The target is the bacterial large ribosomal subunit protein uL23.

Target sequence: MAQIENVIVKPLITEKAAVATEKYNRYGFVVNLKSNKNQIKEAVESLYDVKVLSVKTNITPGKVKRVGKSIKKTSKLKKAYVELGEGQKIEFFKGI

Starting binder sequence: DEEVEFTLDPDNEEEMRREVENFARYLEREKVELIKETESEEDRREVYDLEIESMRDLREVFKLDISSEEKLKKIERIFDRYEERSDEIYERLQ

All structures and binding changes described here come from computational prediction, not from measurement.

## Step 1: L34->V

L34, in the binder's first helix, rests against target I59. The model predicts greatly improved binding for L34->V, and this variant becomes the baseline.

Valine keeps the contact with target I59, and nearby binder T38 gains a hydrogen bond to that residue's backbone. The shorter side chain probably lets the end of the helix settle closer to the target strand.

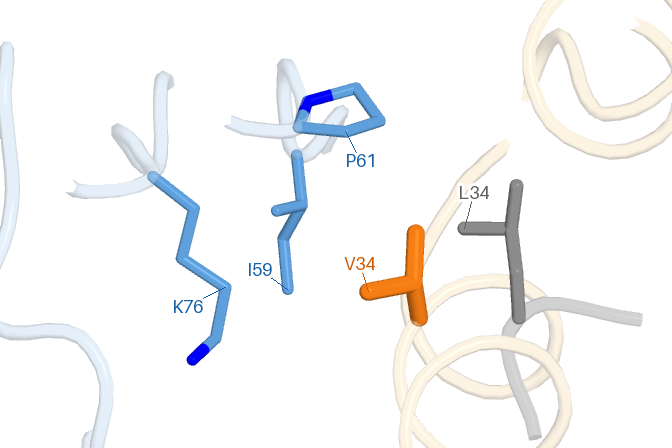
L34->V near target I59, P61 and K76, with the old side chain in gray, the new one in orange and target residues in blue. The close-ups each come from a single predicted structure, whose polar contacts are dashed; the text counts only contacts that most of the models share.

## Step 2: T38->Y

Binder T38, in the loop after the first helix, touches target N58 and hydrogen-bonds to the backbone of target I59. The T38->Y variant is predicted to bind much less tightly than the baseline.

It cannot be placed reliably on the target, so its contacts are unknown. Tyrosine also has a hydroxyl, but carries it on a large ring, probably too far out to replace threonine's. T38 stays.

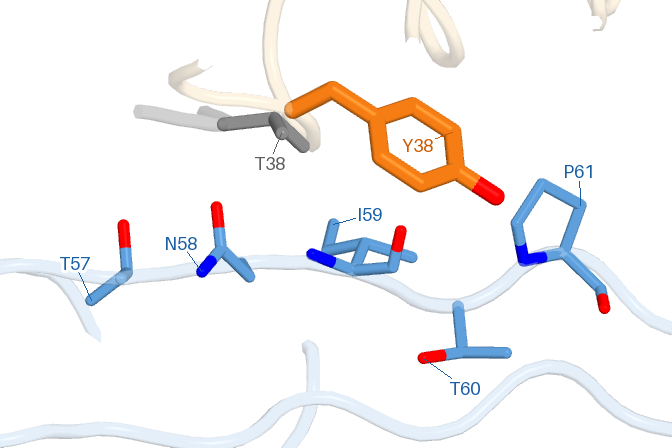
T38->Y laid onto the baseline pose, beside target T57 through P61.

## Step 3: V34->L + S86->L

Binder V34 contacts target I59, while S86 in the binder's third helix has no consistent target partner. Introducing V34->L + S86->L is expected to lower binding sharply, and neither substitution is kept.

The modelled complex is too uncertain to interpret. Restoring leucine at 34 undoes step 1 and could account for the loss, but the effect of S86->L cannot be separated from it.

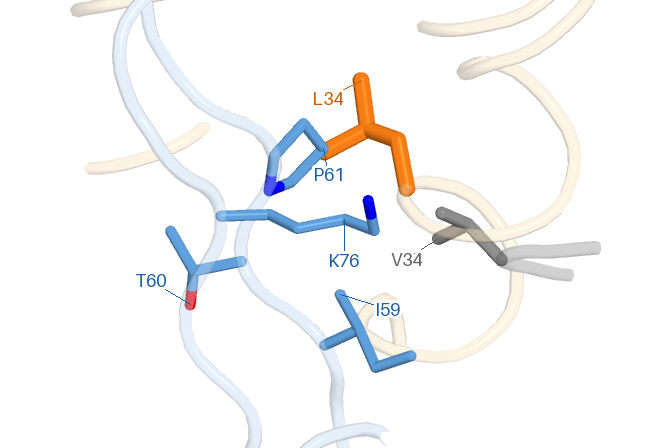
V34->L laid onto the baseline pose, near target I59, P61 and K76.

## Step 4: T38->I

This substitution removes the hydroxyl of binder T38, which lies against target N58 and bonds to the backbone of target I59. Judged against the baseline, T38->I confers greatly diminished predicted binding and is dropped.

No dependable geometry emerges. Isoleucine is beta-branched like threonine, so branching alone seems insufficient: the position probably needs small size, a hydrogen-bonding group or both.

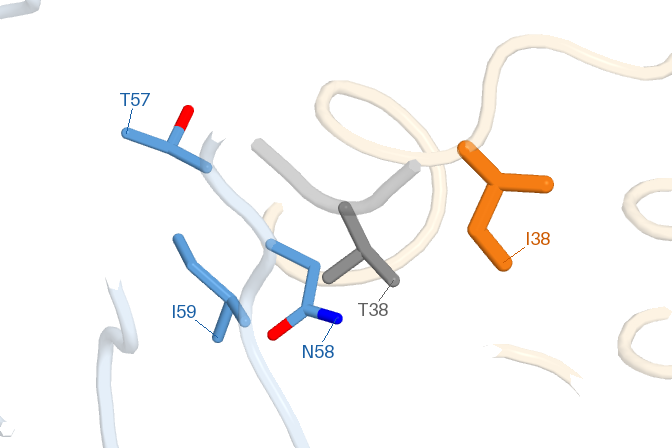
T38->I beside target T57, N58 and I59.

## Step 5: V34->F + E39->L

Binder V34 touches target I59. Binder loop residue E39 lies against target K56, and its backbone hydrogen-bonds to target T57 and N58. Assessed with V34->F + E39->L, the binder falls far below the baseline in predicted binding, and both are discarded.

The model finds no convincing arrangement. Phenylalanine may crowd a site suited to valine, and leucine removes a negative charge beside a target lysine. Either or both could be responsible.

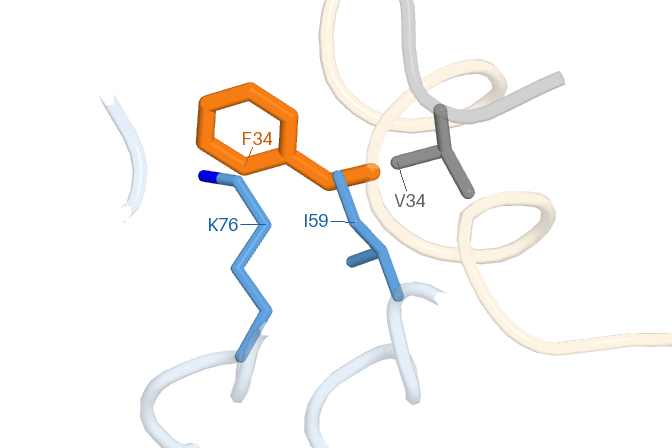
V34->F laid onto the baseline pose, near target I59 and K76.

## Step 6: L8->F + Y90->F

Binder L8 pairs its backbone with target K69 and touches target I71. Y90, in the binder's third helix, hydrogen-bonds to the backbone of target P61 and G62 and leans on P61 and K63. With L8->F + Y90->F, the binder is predicted to hold the target far less firmly, so the baseline stands.

The variant's placement is uncertain. Losing the tyrosine hydroxyl is a plausible cost, but so is the added bulk at binder position 8.

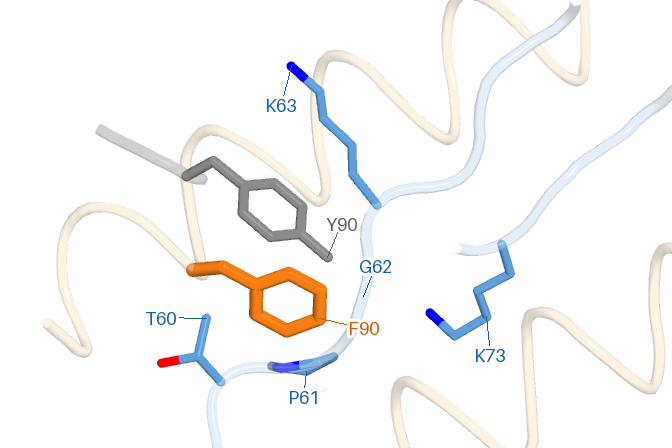
Y90->F laid onto the baseline pose, near target P61, G62 and K63.

## Step 7: T38->I + Y82->F

Binder T38 bonds to the backbone of target I59. Y82, in the binder's third helix, touches target V64 and hydrogen-bonds to its backbone. The model returns severely impaired binding for T38->I + Y82->F, and the pair is set aside.

There is no trustworthy structure to inspect. Both substitutions remove a hydroxyl, but T38->I is already very costly alone, so this step says little about Y82->F.

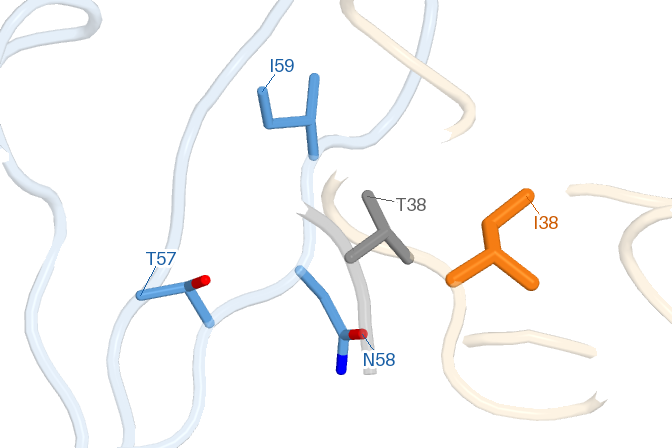
T38->I laid onto the baseline pose, beside target T57, N58 and I59.

## Step 8: T38->F + E51->Y

Binder T38 engages target N58 and I59, while E51 in the binder's second helix touches target V64 and forms a salt bridge with target K73. The modelled complex with T38->F + E51->Y is much weaker than the baseline's, and neither is retained.

The new contacts cannot be assigned. A ring at 38 may repeat the difficulty of step 2, and tyrosine at 51 cannot form the salt bridge, but their shares of the loss are unknown.

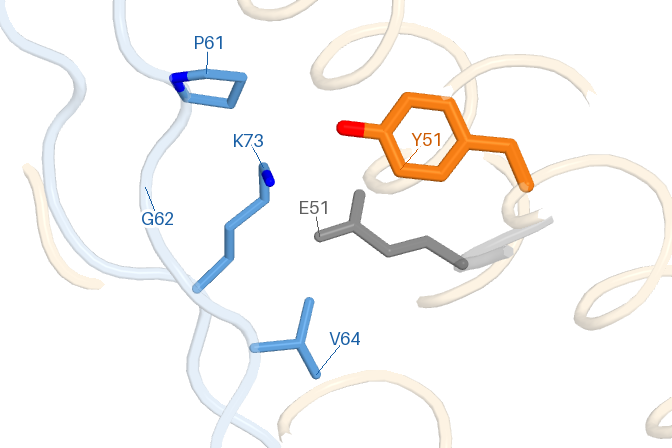
E51->Y laid onto the baseline pose, near target P61, V64 and K73.

## Step 9: R44->Q

R44, in the binder's second helix, lies against target N58 and P61 and hydrogen-bonds to the backbone of target I59. Introducing R44->Q is predicted to raise binding, and it joins L34->V in the baseline.

Glutamine preserves that hydrogen bond and the contact with target P61, while the backbone of binder L93 gains a hydrogen bond to target K79. A neutral amide may suit this lysine-rich surface because it does similar work without bringing a positive charge.

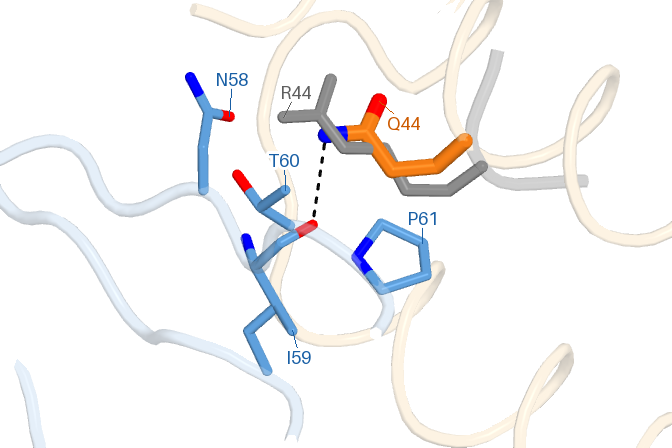
R44->Q beside target N58, I59, T60 and P61.

## Step 10: E76->T

E76, in the binder's third helix, only grazes target R66. Relative to the baseline, E76->T confers essentially no change in computed binding and is not carried forward.

Threonine hydrogen-bonds to target R66, but binder L93 loses its bond to target K79, and binder D1 rearranges against target S75. These changes may offset one another, so a new hydrogen bond need not mean a better interface.

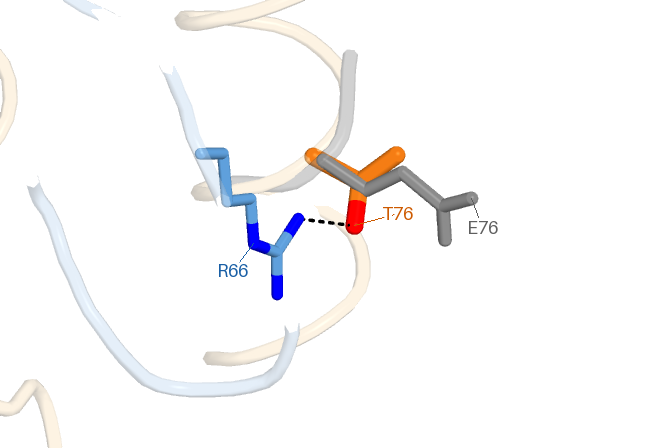
E76->T beside target R66.

## Step 11: Y48->H

Y48, in the binder's second helix, rests on target P61. Evaluated with Y48->H, the binder underperforms the baseline in predicted binding, so tyrosine remains.

Histidine still touches target P61, and binder E30 even gains a salt bridge with target K73, so the contacts alone do not explain the loss. The smaller, more polar ring may cover the proline less well.

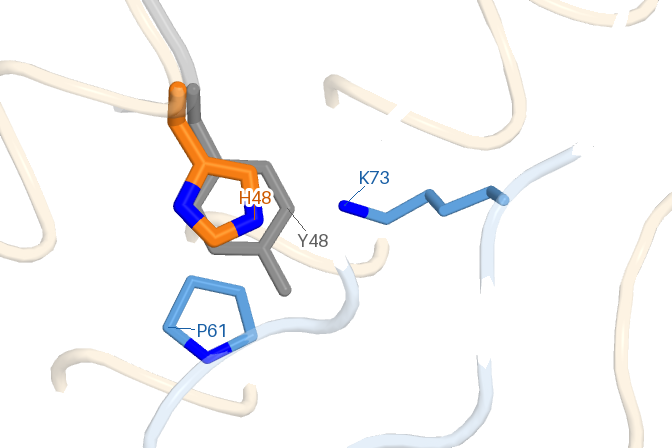
Y48->H near target P61 and K73.

## Step 12: E39->L

In this baseline, binder E39 forms a salt bridge with target K37, touches target K56 and bonds through its backbone to target T57 and N58. With E39->L, the binder is expected to hold the target much less firmly, and glutamate is retained.

The model cannot settle on a bound arrangement. Leucine could in principle make the same backbone bonds, which suggests that the acidic side chain matters among these target lysines. This substitution alone might also account for step 5.

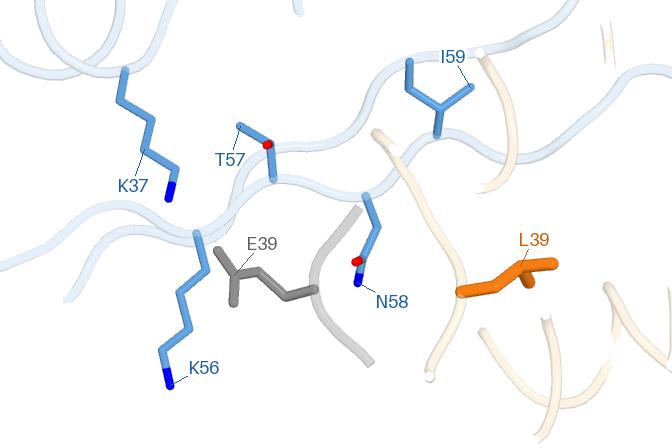
E39->L laid onto the baseline pose, near target K37, K56, T57 and N58.

## Step 13: V34->M

Binder V34, which sits against target I59, is exchanged for a longer, flexible side chain. The prediction for V34->M is impaired binding, and valine stays.

Methionine still reaches target I59, while binder E3 loses its contact with target T74. Valine, leucine and methionine all touch the same partner, so valine's advantage probably lies in its compact shape.

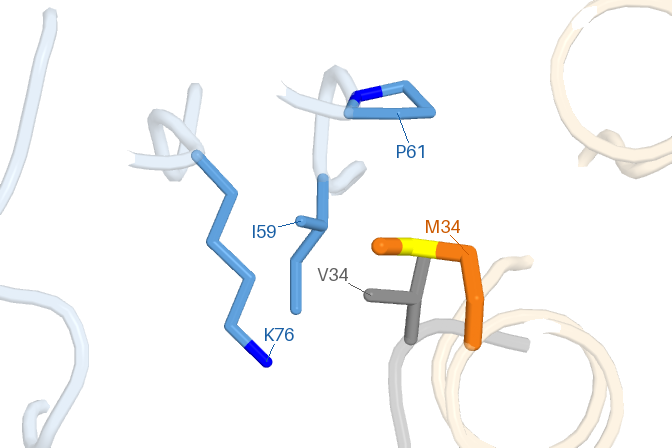
V34->M near target I59, P61 and K76.

## Step 14: E3->R

E3, in the binder's strand, forms a salt bridge with target K72 and touches target T74. The E3->R variant is computed to bind far less tightly than the baseline and is rejected.

The binder adopts a different pose, with its R3 backbone paired to target S75. Reversing the charge next to target K72 likely turns attraction into repulsion and disfavors the earlier alignment.

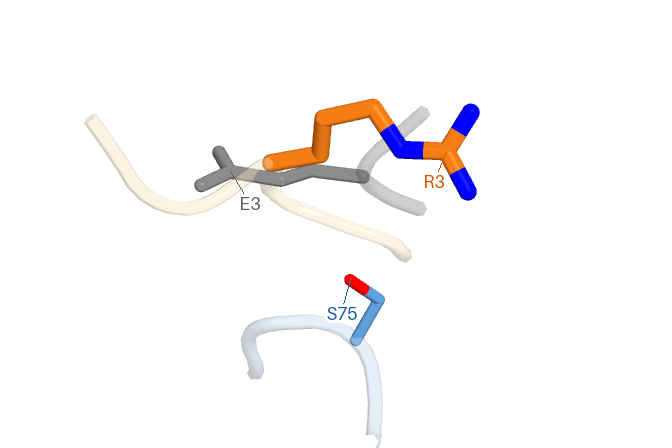
E3->R beside target S75, with the old binder laid onto the new pose.

## Step 15: E39->Y + Y48->F

Binder E39 engages target K37, K56, T57 and N58, and binder Y48 covers target P61. Introducing E39->Y + Y48->F is predicted to lower binding greatly, so neither is adopted.

Binder Y39 retains only the contact with target K56, and F48 has no consistent partner. Binder P10 gains contact with target K69, but binder F23 and E51 lose target V64, and binder E30 loses its salt bridge to target K76. The interface appears to loosen broadly, though neither substitution can be singled out.

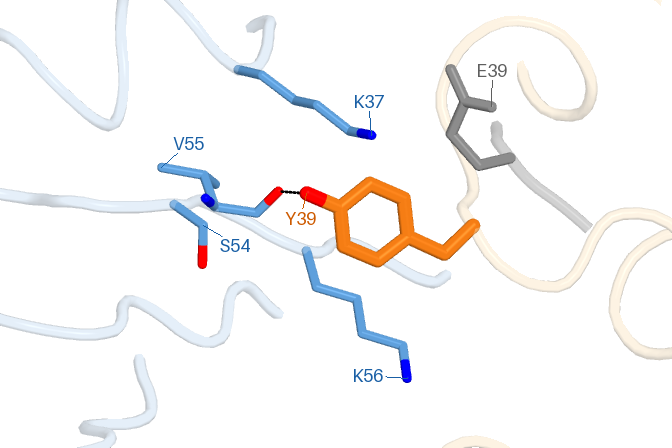
E39->Y near target K37 and K56, with the old binder laid onto the new pose.

## Step 16: V4->Y + E37->Q

V4, in the binder's strand, pairs its backbone with target K73. E37, in the binder's first helix, touches target I59, bonds through its backbone to target T57 and forms a salt bridge with target K78. Judged against the baseline, V4->Y + E37->Q confers improved predicted binding, and both enter the baseline.

The backbone bonds and the target I59 contact persist, while the salt bridge becomes a hydrogen bond. Binder D1 and E3 gain backbone pairing with target S75 and K73, respectively, and binder E2 meets target K72. In exchange, binder E3 releases target K72 and T74, and binder E5 loses a hydrogen bond to target S70. Longer strand pairing may explain the gain, which can be credited only to the pair.

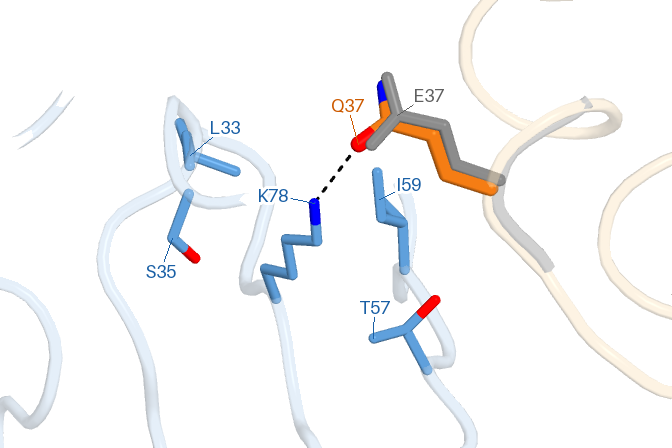
E37->Q near target T57, I59 and K78.

## Step 17: T7->Y

T7, in the binder's strand, lies against target K69. Assessed with T7->Y, the binder performs about like the baseline in the model, and threonine is kept.

Tyrosine touches target K69 and S70, and binder E3 and E5 regain their links to target T74 and S70. However, binder D9 loses a salt bridge with target K69, which may cancel those gains.

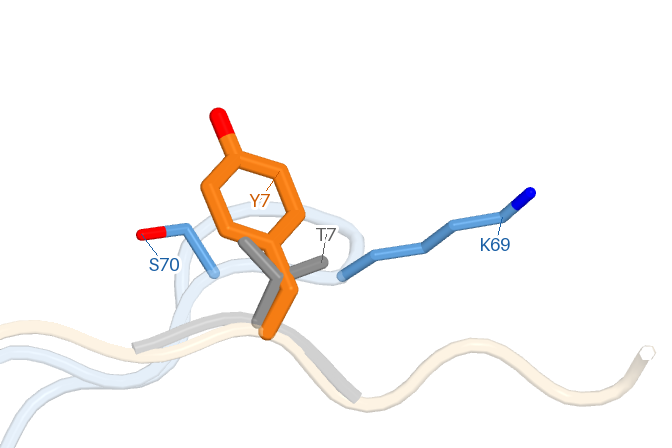
T7->Y beside target K69 and S70.

## Step 18: E5->I

E5, also in the binder's strand, touches target K72. With E5->I, the binder is predicted to hold the target about as firmly, and the baseline is unchanged.

Isoleucine contacts target S70 as well as K72. Glutamate makes no salt bridge here in the baseline, which may be why a nonpolar, strand-friendly residue can stand in for it.

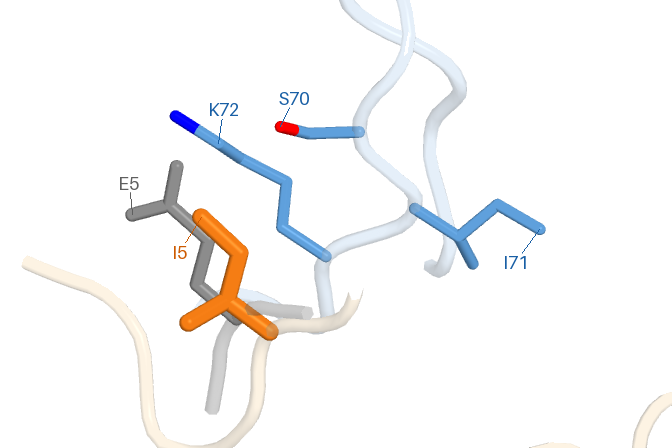
E5->I beside target S70, I71 and K72.

## Step 19: Y4->D

Binder Y4 pairs with target K73 through backbone hydrogen bonding. The model predicts strongly impaired binding for Y4->D, so tyrosine stays.

The pose shifts, and binder D4 forms a salt bridge with target K72. Binder E3 and E5 now pair with target S75 and K73, replacing the pairings of binder D1 and E3. Aspartate is poorly suited to strands and may be drawn toward the lysine, encouraging the strand to slip out of register.

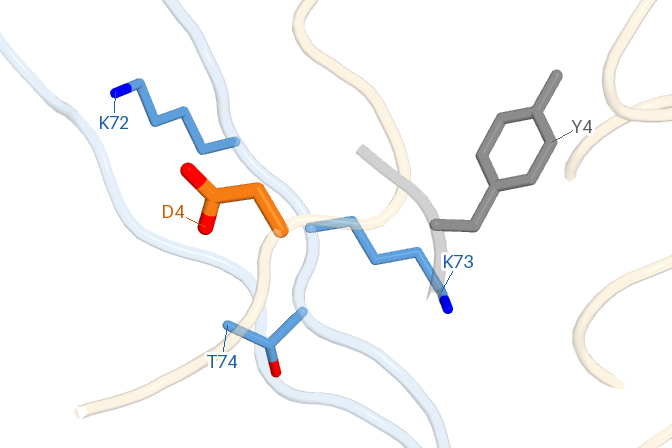
Y4->D near target K72, K73 and T74, with the old binder laid onto the new pose.

## What the predictions favor

The best design overall is the step 16 variant, carrying V4->Y + L34->V + E37->Q + R44->Q. Its predicted binding is far better than that of the start, and its interface is modelled with confidence.

Final binder sequence: DEEYEFTLDPDNEEEMRREVENFARYLEREKVEVIKQTESEEDQREVYDLEIESMRDLREVFKLDISSEEKLKKIERIFDRYEERSDEIYERLQ

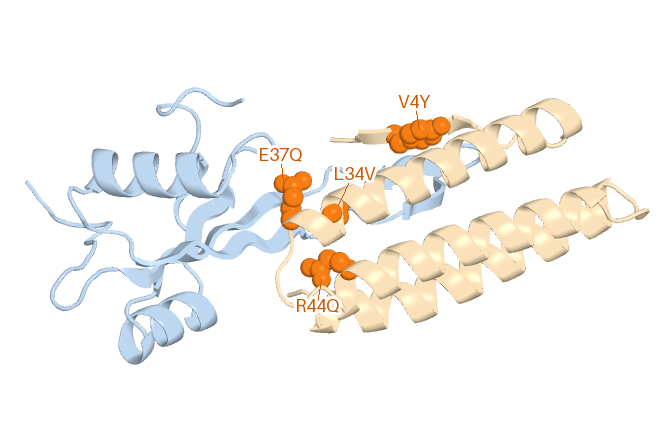
The final complex, with the target in pale blue, the binder in pale orange and side chains that differ from the start as orange spheres.

Along target K56 to P61, the predictions favor a close fit with well-placed polar groups. Binder position 34 does best with compact valine against target I59. Threonine at binder 38 and neutral glutamine at 44 bond to the target backbone, acidic E39 faces target lysines, and Y48 covers target P61. Longer side chains at 34, tyrosine or isoleucine at 38, leucine at 39 and histidine at 48 are all disfavored.

Along target K69 to S75, they favor a binder strand that pairs backbone to backbone and stays in register. Tyrosine at binder 4, together with glutamine at 37, fits this arrangement, whereas arginine at 3 or aspartate at 4 disrupts the pose. Binder positions 5 and 7 tolerate the substitutions tried without benefiting from them.

Between these regions, binder Y82 and Y90 hydrogen-bond to the target backbone, while binder E30, E51 and D87 pair with target K76, K73 and K63, respectively. None is varied alone, so their importance is inferred from the modelled structure. Overall, the predictions favor preserving backbone hydrogen bonds and key acidic partners for the target's lysines, while avoiding extra bulk near target I59 and added positive charge beside those lysines.